# A helical minibinder on the surface of ClpS

The starting design was a 66-residue helical minibinder that laid its first and third helices against ClpS, the ATP-dependent Clp protease adapter protein from Oscillatoriales. Every structure and every effect on binding described here was computed, not measured.

Target sequence: MSVETIEKRSTVRKIAPRYRVLLHNDDFNSMEYVVQTLMHTVPSLTQPQAVNIMMEAHTNGLAVVIICAQEHAEFYSETLNNHGLISTIEPDE

Starting binder: DSSALRKAKAEKAKKEFIEFLEWLKSQSSGDKKKGLQSLIERLKKSDASDKEEFESVKEEMMEILQ

Structure prediction before any mutation:
């Protein structure tokens, strides 16, 4: 077994930093697919919210999907990318 | 960026938005379905380069979806 990657679980537990999950514009996926994928990935989104996020990304190149704890943001962004959308995260500062 | 290229891109965007509204309509019933149909007809009649009209349709779509 290699030297395991047991890193710090997290060094800032008392004040959990919040992260923005971002959706970037893409020209490959249909508007319907983007909306459905957002709603399936982030269950707290309503259809109007998902539609607005998709439209903002299309219009402005970028939209905030949700702001949440880092572990959730990483999961959401990874899942969006696995479904062919373009997503990143950044600290909500 | 020729005028023909910009027009082709605008026509494609218009077509894609109409297709999206048709999908929303198929998921809807009653007054929401009627409202979305009215927006589709409005877009079909509009010039694809009319950004103000497209923004207005987007706003009304969001109101209907509430």
């Amino acid at each position: 077994m290699s030297v395991e990657t047991i890193e710090k679980r997290s060094t800032v537990r008392k004040i959990a930093p919040r992260y923005r999950v971002l959706l970037h514009n893409d020209d490959f996926n249909s508007m319907e697919y983007v909306v459905q994928t957002l709603m399936h990935t982030v269950p707290s989104l309503t259809q109007p919210q998902a539609v607005n996020i998709m439209m903002e990304a299309h219009t402005n190149g970028l939209a905030v999907v949700i702001i949440c704890a880092q572990e959730h943001a990483e999961f959401y962004s990874e899942t969006l990318n696995n479904h062919g959308l373009i997503s990143t995260i950044e600290p909500d500062e | 960026d020729s005028s023909a290229l910009r027009k082709a891109k605008a026509e494609k965007a218009k077509k894609e938005f109409i297709e999206f509204l048709e999908w929303l309509k198929s998921q809807s019933s009653g007054d929401k379905k009627k409202g979305l149909q009215s927006l589709i007809e409005r877009l079909k009649k509009s010039d694809a380069s009319d950004k103000e009209e497209f923004e207005s349709v987007k706003e009304e779509m969001m109101e209907i979806l509430q």

From the binder's first helix, Phe17, Phe20 and Trp23 covered a largely nonpolar target patch that included Met31, Val35, Met54 and Met55. From the third, Lys58, Met61, Met62 and Leu65 lay along the target helix bearing Pro48, Val51, Asn52 and Met55. Each design below carried several swaps in the binder and was compared with the incumbent, the best design up to that point.

## The first helix and the target's Asp27 loop

The first design combined Glu16Lys, Phe20Leu, Ser28Ala and Ser46Ala. Glu16 had only grazed target Met31, Phe20 had spread over target Met31, Glu32, Val35, Val51 and Met54, and both serines were in loops without lasting target contact. The swaps were predicted to strengthen binding, and all four passed into the new incumbent.

Lys16 donated hydrogen bonds to the backbone of target Asp27 and Asn29 and rested on Met31, while Leu20 kept only target Met31 and Met54. The binder's Lys9 and Lys12 also reached target Asp27, through a salt bridge and a backbone hydrogen bond respectively, although Phe17 lost target Met31. An amine probably suits this acidic loop and its carbonyls better than a carboxylate does, but no swap was tested alone.

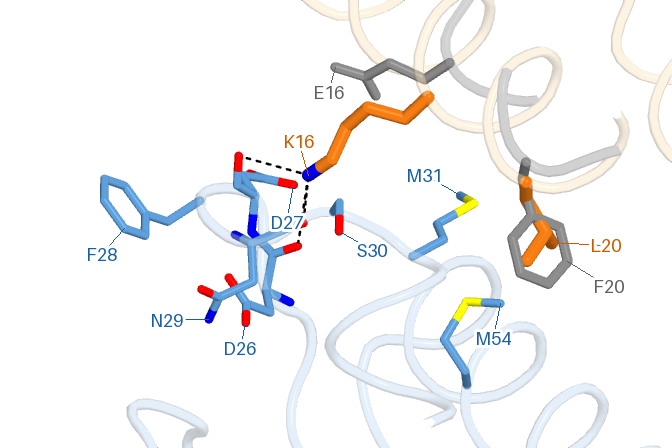
Phe20Leu and Glu16Lys near target Asp27, Asn29, Met31 and Met54, with old side chains in gray, new ones in orange and target residues in blue. Dashes in these pictures mark polar contacts in a single prediction; the text follows the consensus of the predictions, so the two can differ.

Next came Lys9Ala, Gln27Leu, Ser38Ala and Glu59Asp. Lys9 had formed the salt bridge to target Asp27, Gln27 had brushed target Gln47, and the other two had no steady contact. The set was predicted to be neutral and was not kept. Leu27 brushed the same glutamine, and Ala9 gave up the bridge, which suggests that this exposed ion pair was worth little.

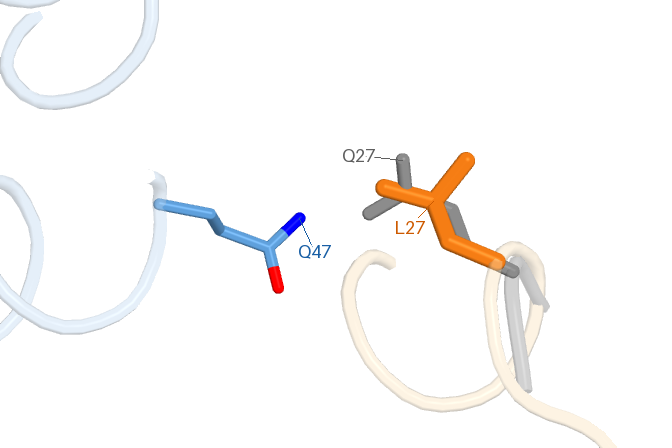
Gln27Leu beside target Gln47.

Lys9Ala appeared again with Trp23Asp and Lys34Ala. Lys34 had been clear of the target, whereas Trp23 had lain across target Glu32, Val35 and Gln36 and hydrogen-bonded to Glu32. Binding was predicted to weaken sharply, and the binder could not be placed with confidence. Since Lys9Ala had already been tolerated, suspicion fell on Trp23Asp, which removes a broad ring and puts a negative charge near the target's glutamate.

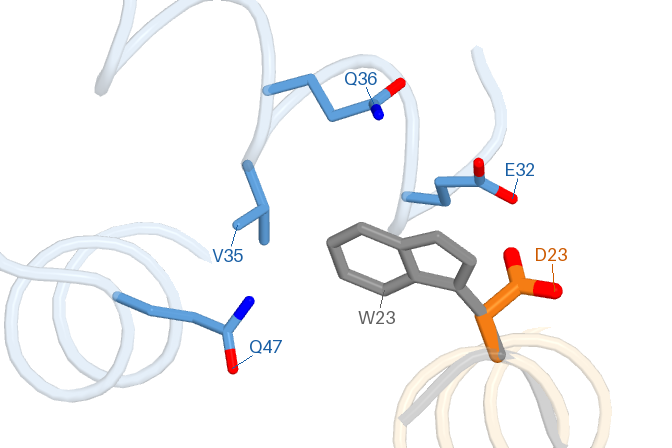
Trp23Asp laid onto the incumbent's pose, with target Glu32, Val35, Gln36 and Gln47.

Ser3Pro, Glu19Arg, Lys25Arg and Glu55Gln all replaced residues with no steady hold on the target. Predicted binding was essentially unchanged, and the incumbent stayed. Arg19 merely skimmed target Glu32, and the binder's Lys9 again lost its salt bridge. Opposite charges in loose proximity apparently added little.

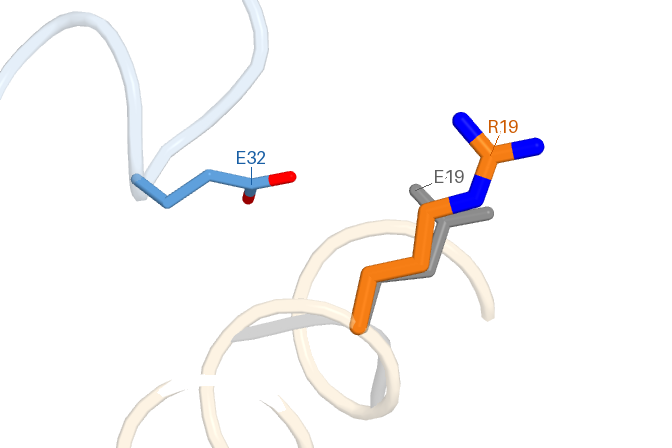
Glu19Arg near target Glu32.

## The methionine patch and its borders

Another design joined Lys16Glu, Lys58Trp and Leu65Arg. Lys16 had bonded to the target loop's backbone, Lys58 had leaned on target Met55, and Leu65 had covered target Pro48 and Val51. The prediction was strongly deleterious, with no reliable placement. Glutamate cannot donate the lysine's hydrogen bonds, but the starting design had docked with Glu16, so the bulky tryptophan or the charge on a nonpolar patch probably contributed.

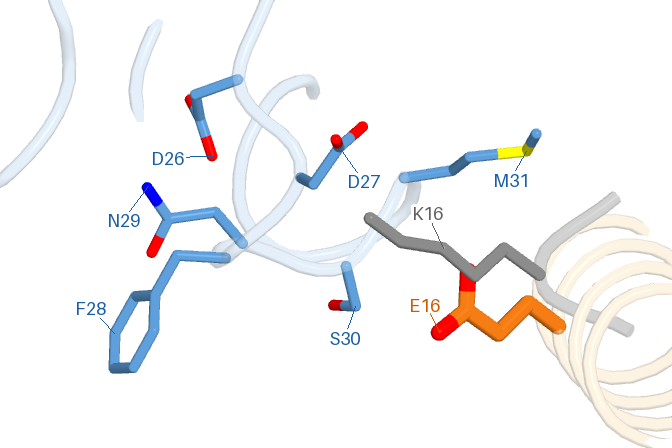
Lys16Glu beside the target stretch from Asp26 to Met31.

Lys16Trp, Leu20Lys, Leu24Met and Gln27Glu altered four residues of the first helix. Lys16 had held the target loop, Leu20 had sat on target Met31 and Met54, Leu24 had rested on target Gln47, and Gln27 had just reached it. Together they were predicted to weaken binding greatly, leaving the arrangement of the complex uncertain. Losing the amine at the loop while adding one among the methionines could have been costly at both sites.

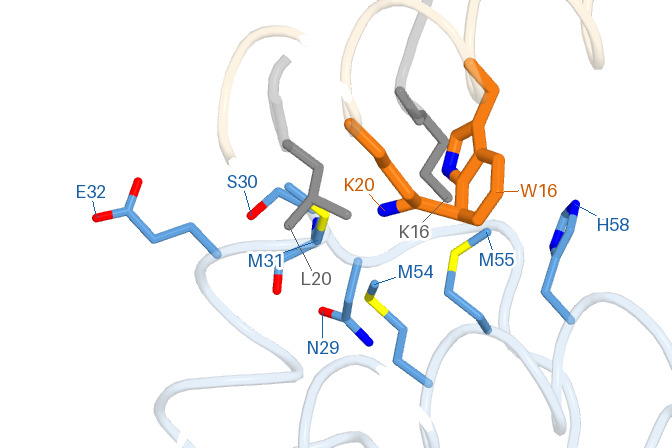
Lys16Trp and Leu20Lys near target Asn29, Met31, Met54 and Met55.

Lys25Arg, Gln27Leu and Lys58Gln followed. Of the old residues, Lys25 had made no steady contact, Gln27 had lightly touched target Gln47, and Lys58 had lain against target Met55. This design was predicted to be neutral and did not displace the incumbent. Gln58 still lay against target Met55 and hydrogen-bonded to Thr59, so a flexible side chain with a polar tip seemed sufficient there, even without a charge.

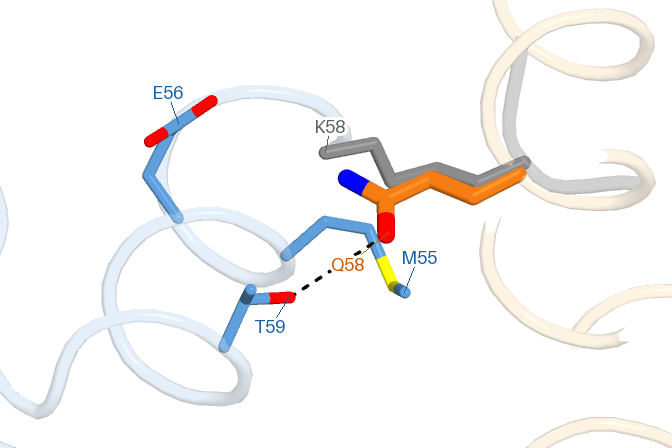
Lys58Gln with target Met55, Glu56 and Thr59.

Phe17Leu, Leu20Ile and Trp23Arg changed the residues covering, respectively, target Met55, target Met31 and Met54, and target Glu32, Val35 and Gln36. A large loss of binding was predicted, and no trustworthy complex emerged. Arginine might in principle pair with the target's Glu32, but the design had shed two aromatic rings and gained a β-branched residue, which plausibly spoiled the fit.

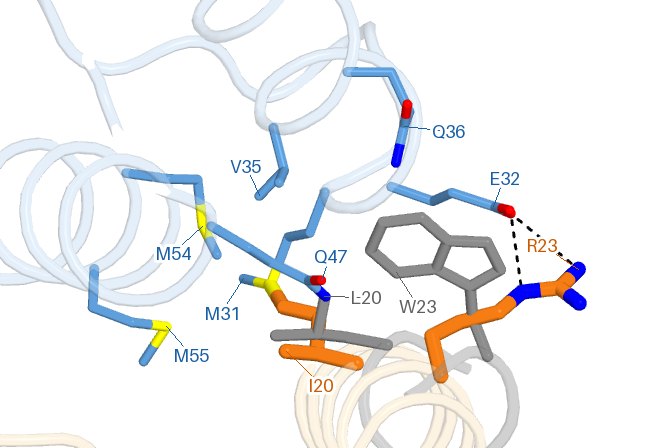
Leu20Ile and Trp23Arg facing target Met31, Glu32, Val35, Gln36 and Met54.

In the design with Lys12Gln, Leu20Met and Leu65Lys, the old residues had supplied a hydrogen bond to the backbone of target Asp27, cover for target Met31 and Met54, and cover for target Pro48 and Val51. The combination was predicted to be highly deleterious, and its docking was unresolved. Methionine is a mild replacement for leucine, so the charge at binder position 65 is the more obvious suspect, though the three effects cannot be separated.

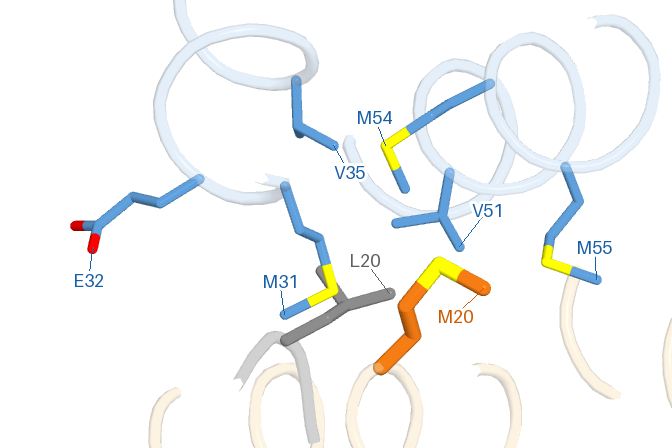
Leu20Met among target Met31, Val35, Val51, Met54 and Met55.

Ala13Tyr, Leu20Glu, Gln27Asp and Met62Phe were then tried together. Ala13 and Gln27 had made glancing contact with target His58 and Gln47 respectively, Leu20 had sat on the target's methionines, and Met62 had spanned target Pro48, Val51 and Asn52. Predicted binding fell steeply, and the model found no convincing position for the binder. Burying a carboxylate against methionines is expensive, and the two new rings may also have crowded the interface.

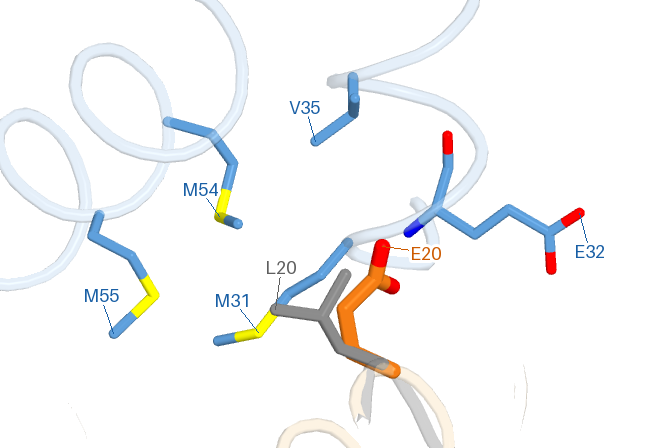
Leu20Glu laid onto the incumbent's pose, near target Met31, Glu32, Met54 and Met55.

Leu20Tyr, Leu24Lys and Met61Gln replaced three nonpolar residues, which had contacted target Met31 and Met54, target Gln47, and target Val51 and Met55, in that order. They were predicted to weaken binding severely, with the binding mode left in doubt. Phenylalanine had fitted at binder position 20 in the starting design, so ring size alone was an unlikely cause. Three new polar groups in a greasy interface offer a better explanation.

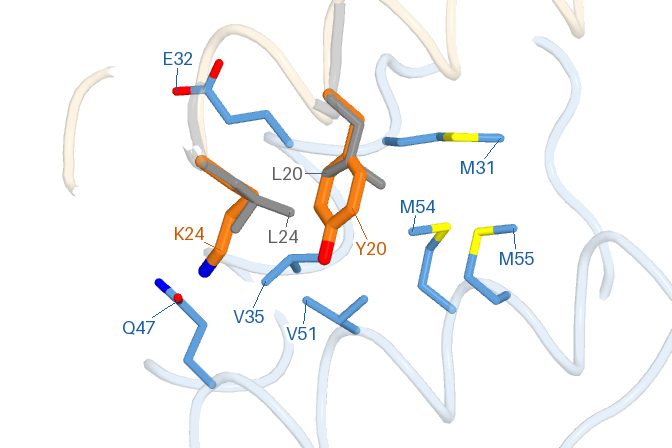
Leu20Tyr and Leu24Lys laid onto the incumbent's pose, with target Met31, Gln47, Val51 and Met54.

The next design carried Lys16Gln, Trp23His, Gln27Trp and Met62Leu. Lys16 had bonded to the target loop, Trp23 had covered target Glu32, Val35 and Gln36, Gln27 had grazed target Gln47, and Met62 had reached across target Pro48, Val51 and Asn52. The predicted effect was very deleterious, and no dependable pose was obtained. Histidine offers much less surface than tryptophan and glutamine lacks lysine's charge, so two points of attachment may have loosened at once.

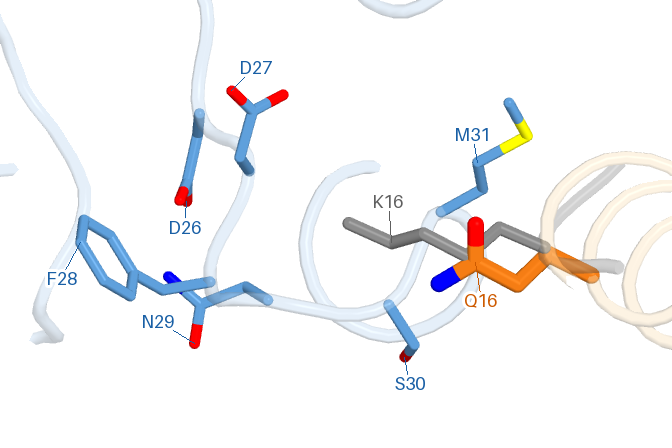
Lys16Gln alongside target Asp27, Asn29 and Met31.

## The third helix and the target's Pro48 to Met55 face

Phe17Ser, Gln27Ala, Lys58Leu and Leu65Ser changed two residues that had touched target Met55, at binder positions 17 and 58, along with the light contact from Gln27 to target Gln47 and Leu65's cover of target Pro48 and Val51. Binding was predicted to be far weaker, and the binder's position was ill defined. The two serines probably left nonpolar target surface uncovered.

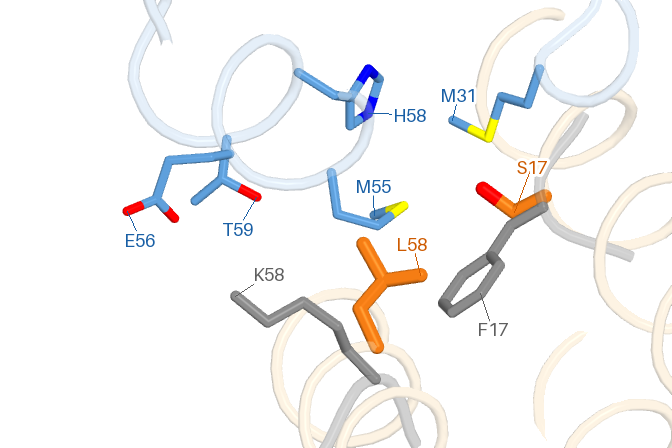
Lys58Leu and Phe17Ser around target Met31, Met55 and Glu56.

Lys12Tyr, Lys16Glu, Leu20Asp and Leu65Val replaced both lysines that bonded to the target loop's backbone, as well as the leucines on target Met31 and Met54 and on target Pro48 and Val51. This was predicted to be strongly deleterious, and the binder adopted a different pose. Tyr12 and Glu16 made no lasting contact, Asp20 touched target Met31 and hydrogen-bonded to its backbone, and Val65 sat on target Met55. Two new acids near an acidic loop may have disfavored the original arrangement.

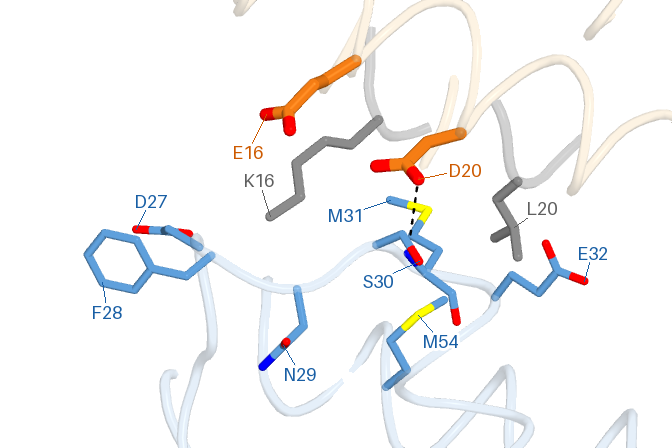
Leu20Asp and Lys16Glu with target Asp27, Asn29, Met31 and Met54.

Met62Ser, Leu65Asp and Gln66Ile were confined to the binder's C-terminal end. Met62 and Leu65 had shared target Pro48 and Val51, Met62 had also touched target Asn52, and Gln66 had skimmed target Pro48. A major weakening of binding was predicted, without a credible docked structure. The first helix was unaltered, which suggests that it could not hold the complex once this nonpolar cover became small and polar.

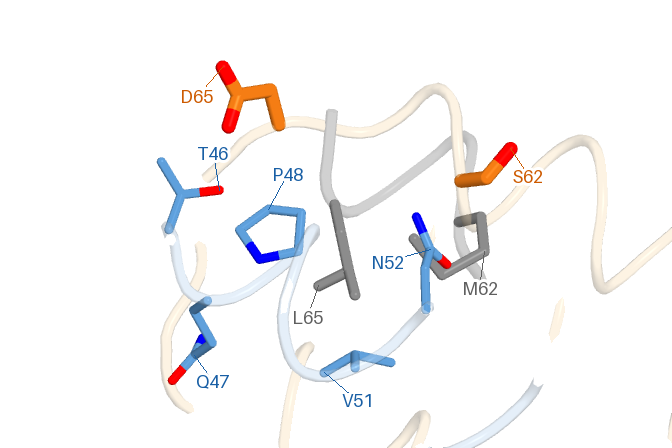
Met62Ser and Leu65Asp facing target Pro48, Val51 and Asn52.

## Around the target's His58 and Met31

Ser3Pro, Ala13Ser and Glu19Asn involved little existing contact, since only Ala13 had touched the target, faintly, at His58. The design was predicted to be beneficial and became the incumbent, with all three swaps retained. Ser13 hydrogen-bonded to target His58, Asn19 just brushed target Glu32, Pro3 stayed clear, and the Lys9 salt bridge was lost. A small hydroxyl reaching the histidine is a plausible source of the gain, though removing an acid near target Glu32 could also have helped.

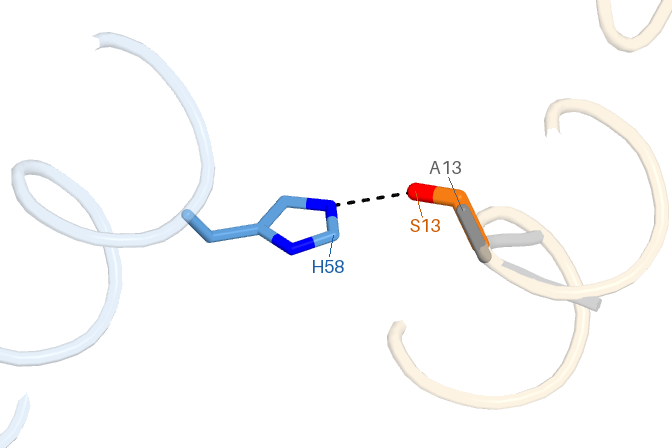
Ala13Ser next to target His58.

Ser13Ala, Phe17Val and Leu24Phe were made on this new incumbent, in which Ser13 bonded to target His58, Phe17 lay on target Met55, and Leu24 lightly touched target Gln47 and Val51. They were predicted to weaken binding substantially.

Ala13 lost the hydrogen bond, Val17 contacted target Met31 instead of Met55, and Phe24 settled onto target Gln47 and Val51. Elsewhere, Leu20 traded target Met54 for Glu32, Trp23 lost target Val35, and Met61 lost target Val51. Alanine had served at binder position 13 before, so the size of the loss probably reflected this disturbed packing.

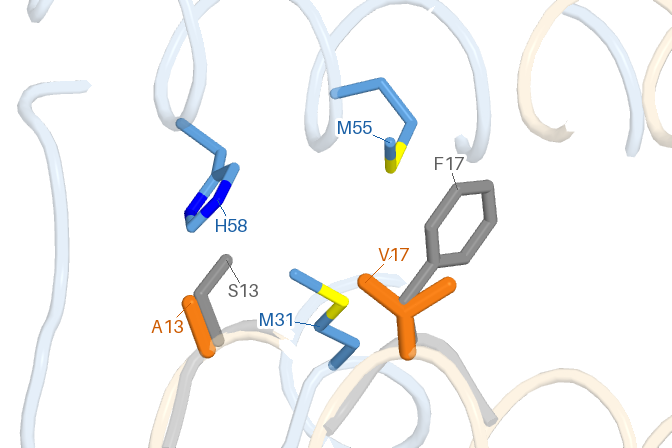
Phe17Val and Ser13Ala with target Met31, Met55 and His58.

Lys16Gln, Lys58Met and Met62Gln came together in another design. In the incumbent, Lys16 bonded to the backbone of target Asp26 and Asn29 and touched Met31, Lys58 lay on target Met55 and formed a salt bridge with Glu56, and Met62 covered target Pro48, Val51 and Asn52. The swaps were predicted to weaken binding and were not kept.

Gln16 retained only target Met31, Met58 only target Met55, and Gln62 only a hydrogen bond to target Asn52, while Leu20 picked up target Glu32. These new contacts apparently did not repay the lost loop bonds, ion pair and nonpolar cover.

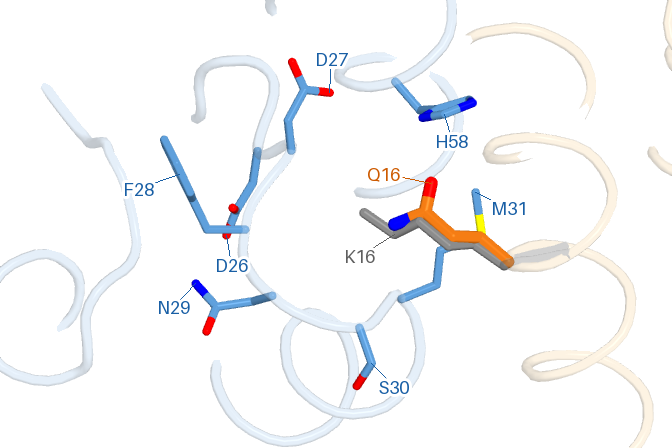
Lys16Gln beside target Asp26, Asn29 and Met31.

## What the ClpS surface asks of a binder

The best design overall carried Ser3Pro, Ala13Ser, Glu16Lys, Glu19Asn, Phe20Leu, Ser28Ala and Ser46Ala. It was predicted to bind more strongly than the starting design, and its interface was modelled with confidence.

Final binder: DSPALRKAKAEKSKKKFINLLEWLKSQASGDKKKGLQSLIERLKKADASDKEEFESVKEEMMEILQ

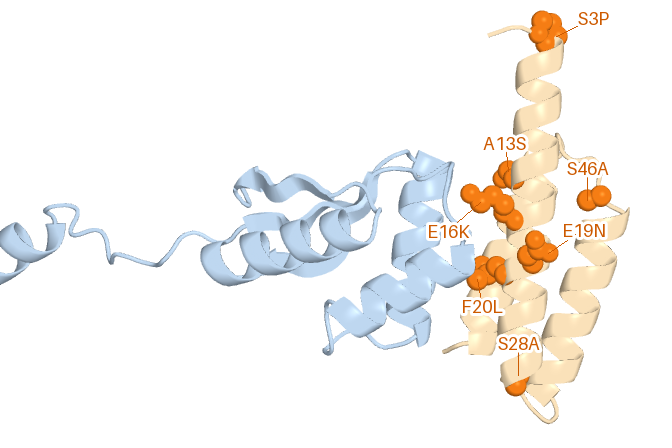
The final complex, with the target in pale blue, the binder in pale orange and side chains that differ from the start as orange spheres.

The predictions favored a nonpolar center built from both helices. On the first, that meant Phe17 on target Met55, Leu20 on target Met31 and Met54, and the broad ring of Trp23 over target Glu32, Val35 and Gln36. On the third, it meant Met61, Met62 and Leu65 covering target Pro48, Val51 and Met55.

At the rim, they favored hydrogen-bond donors: Lys12 and Lys16 for the backbone of the target's acidic loop, and a small Ser13 for target His58. Binder position 58 accepted lysine or glutamine, position 27 accepted glutamine or leucine, and the Lys9 salt bridge appeared dispensable.

The predictions disfavored designs that put charged or small polar residues into the center, shrank its aromatic rings, or removed the amine at binder position 16. Even conservative replacements for Leu20 appeared only in designs predicted to be much weaker. Because the swaps always came in groups, these preferences are firmer as a pattern than for any single residue.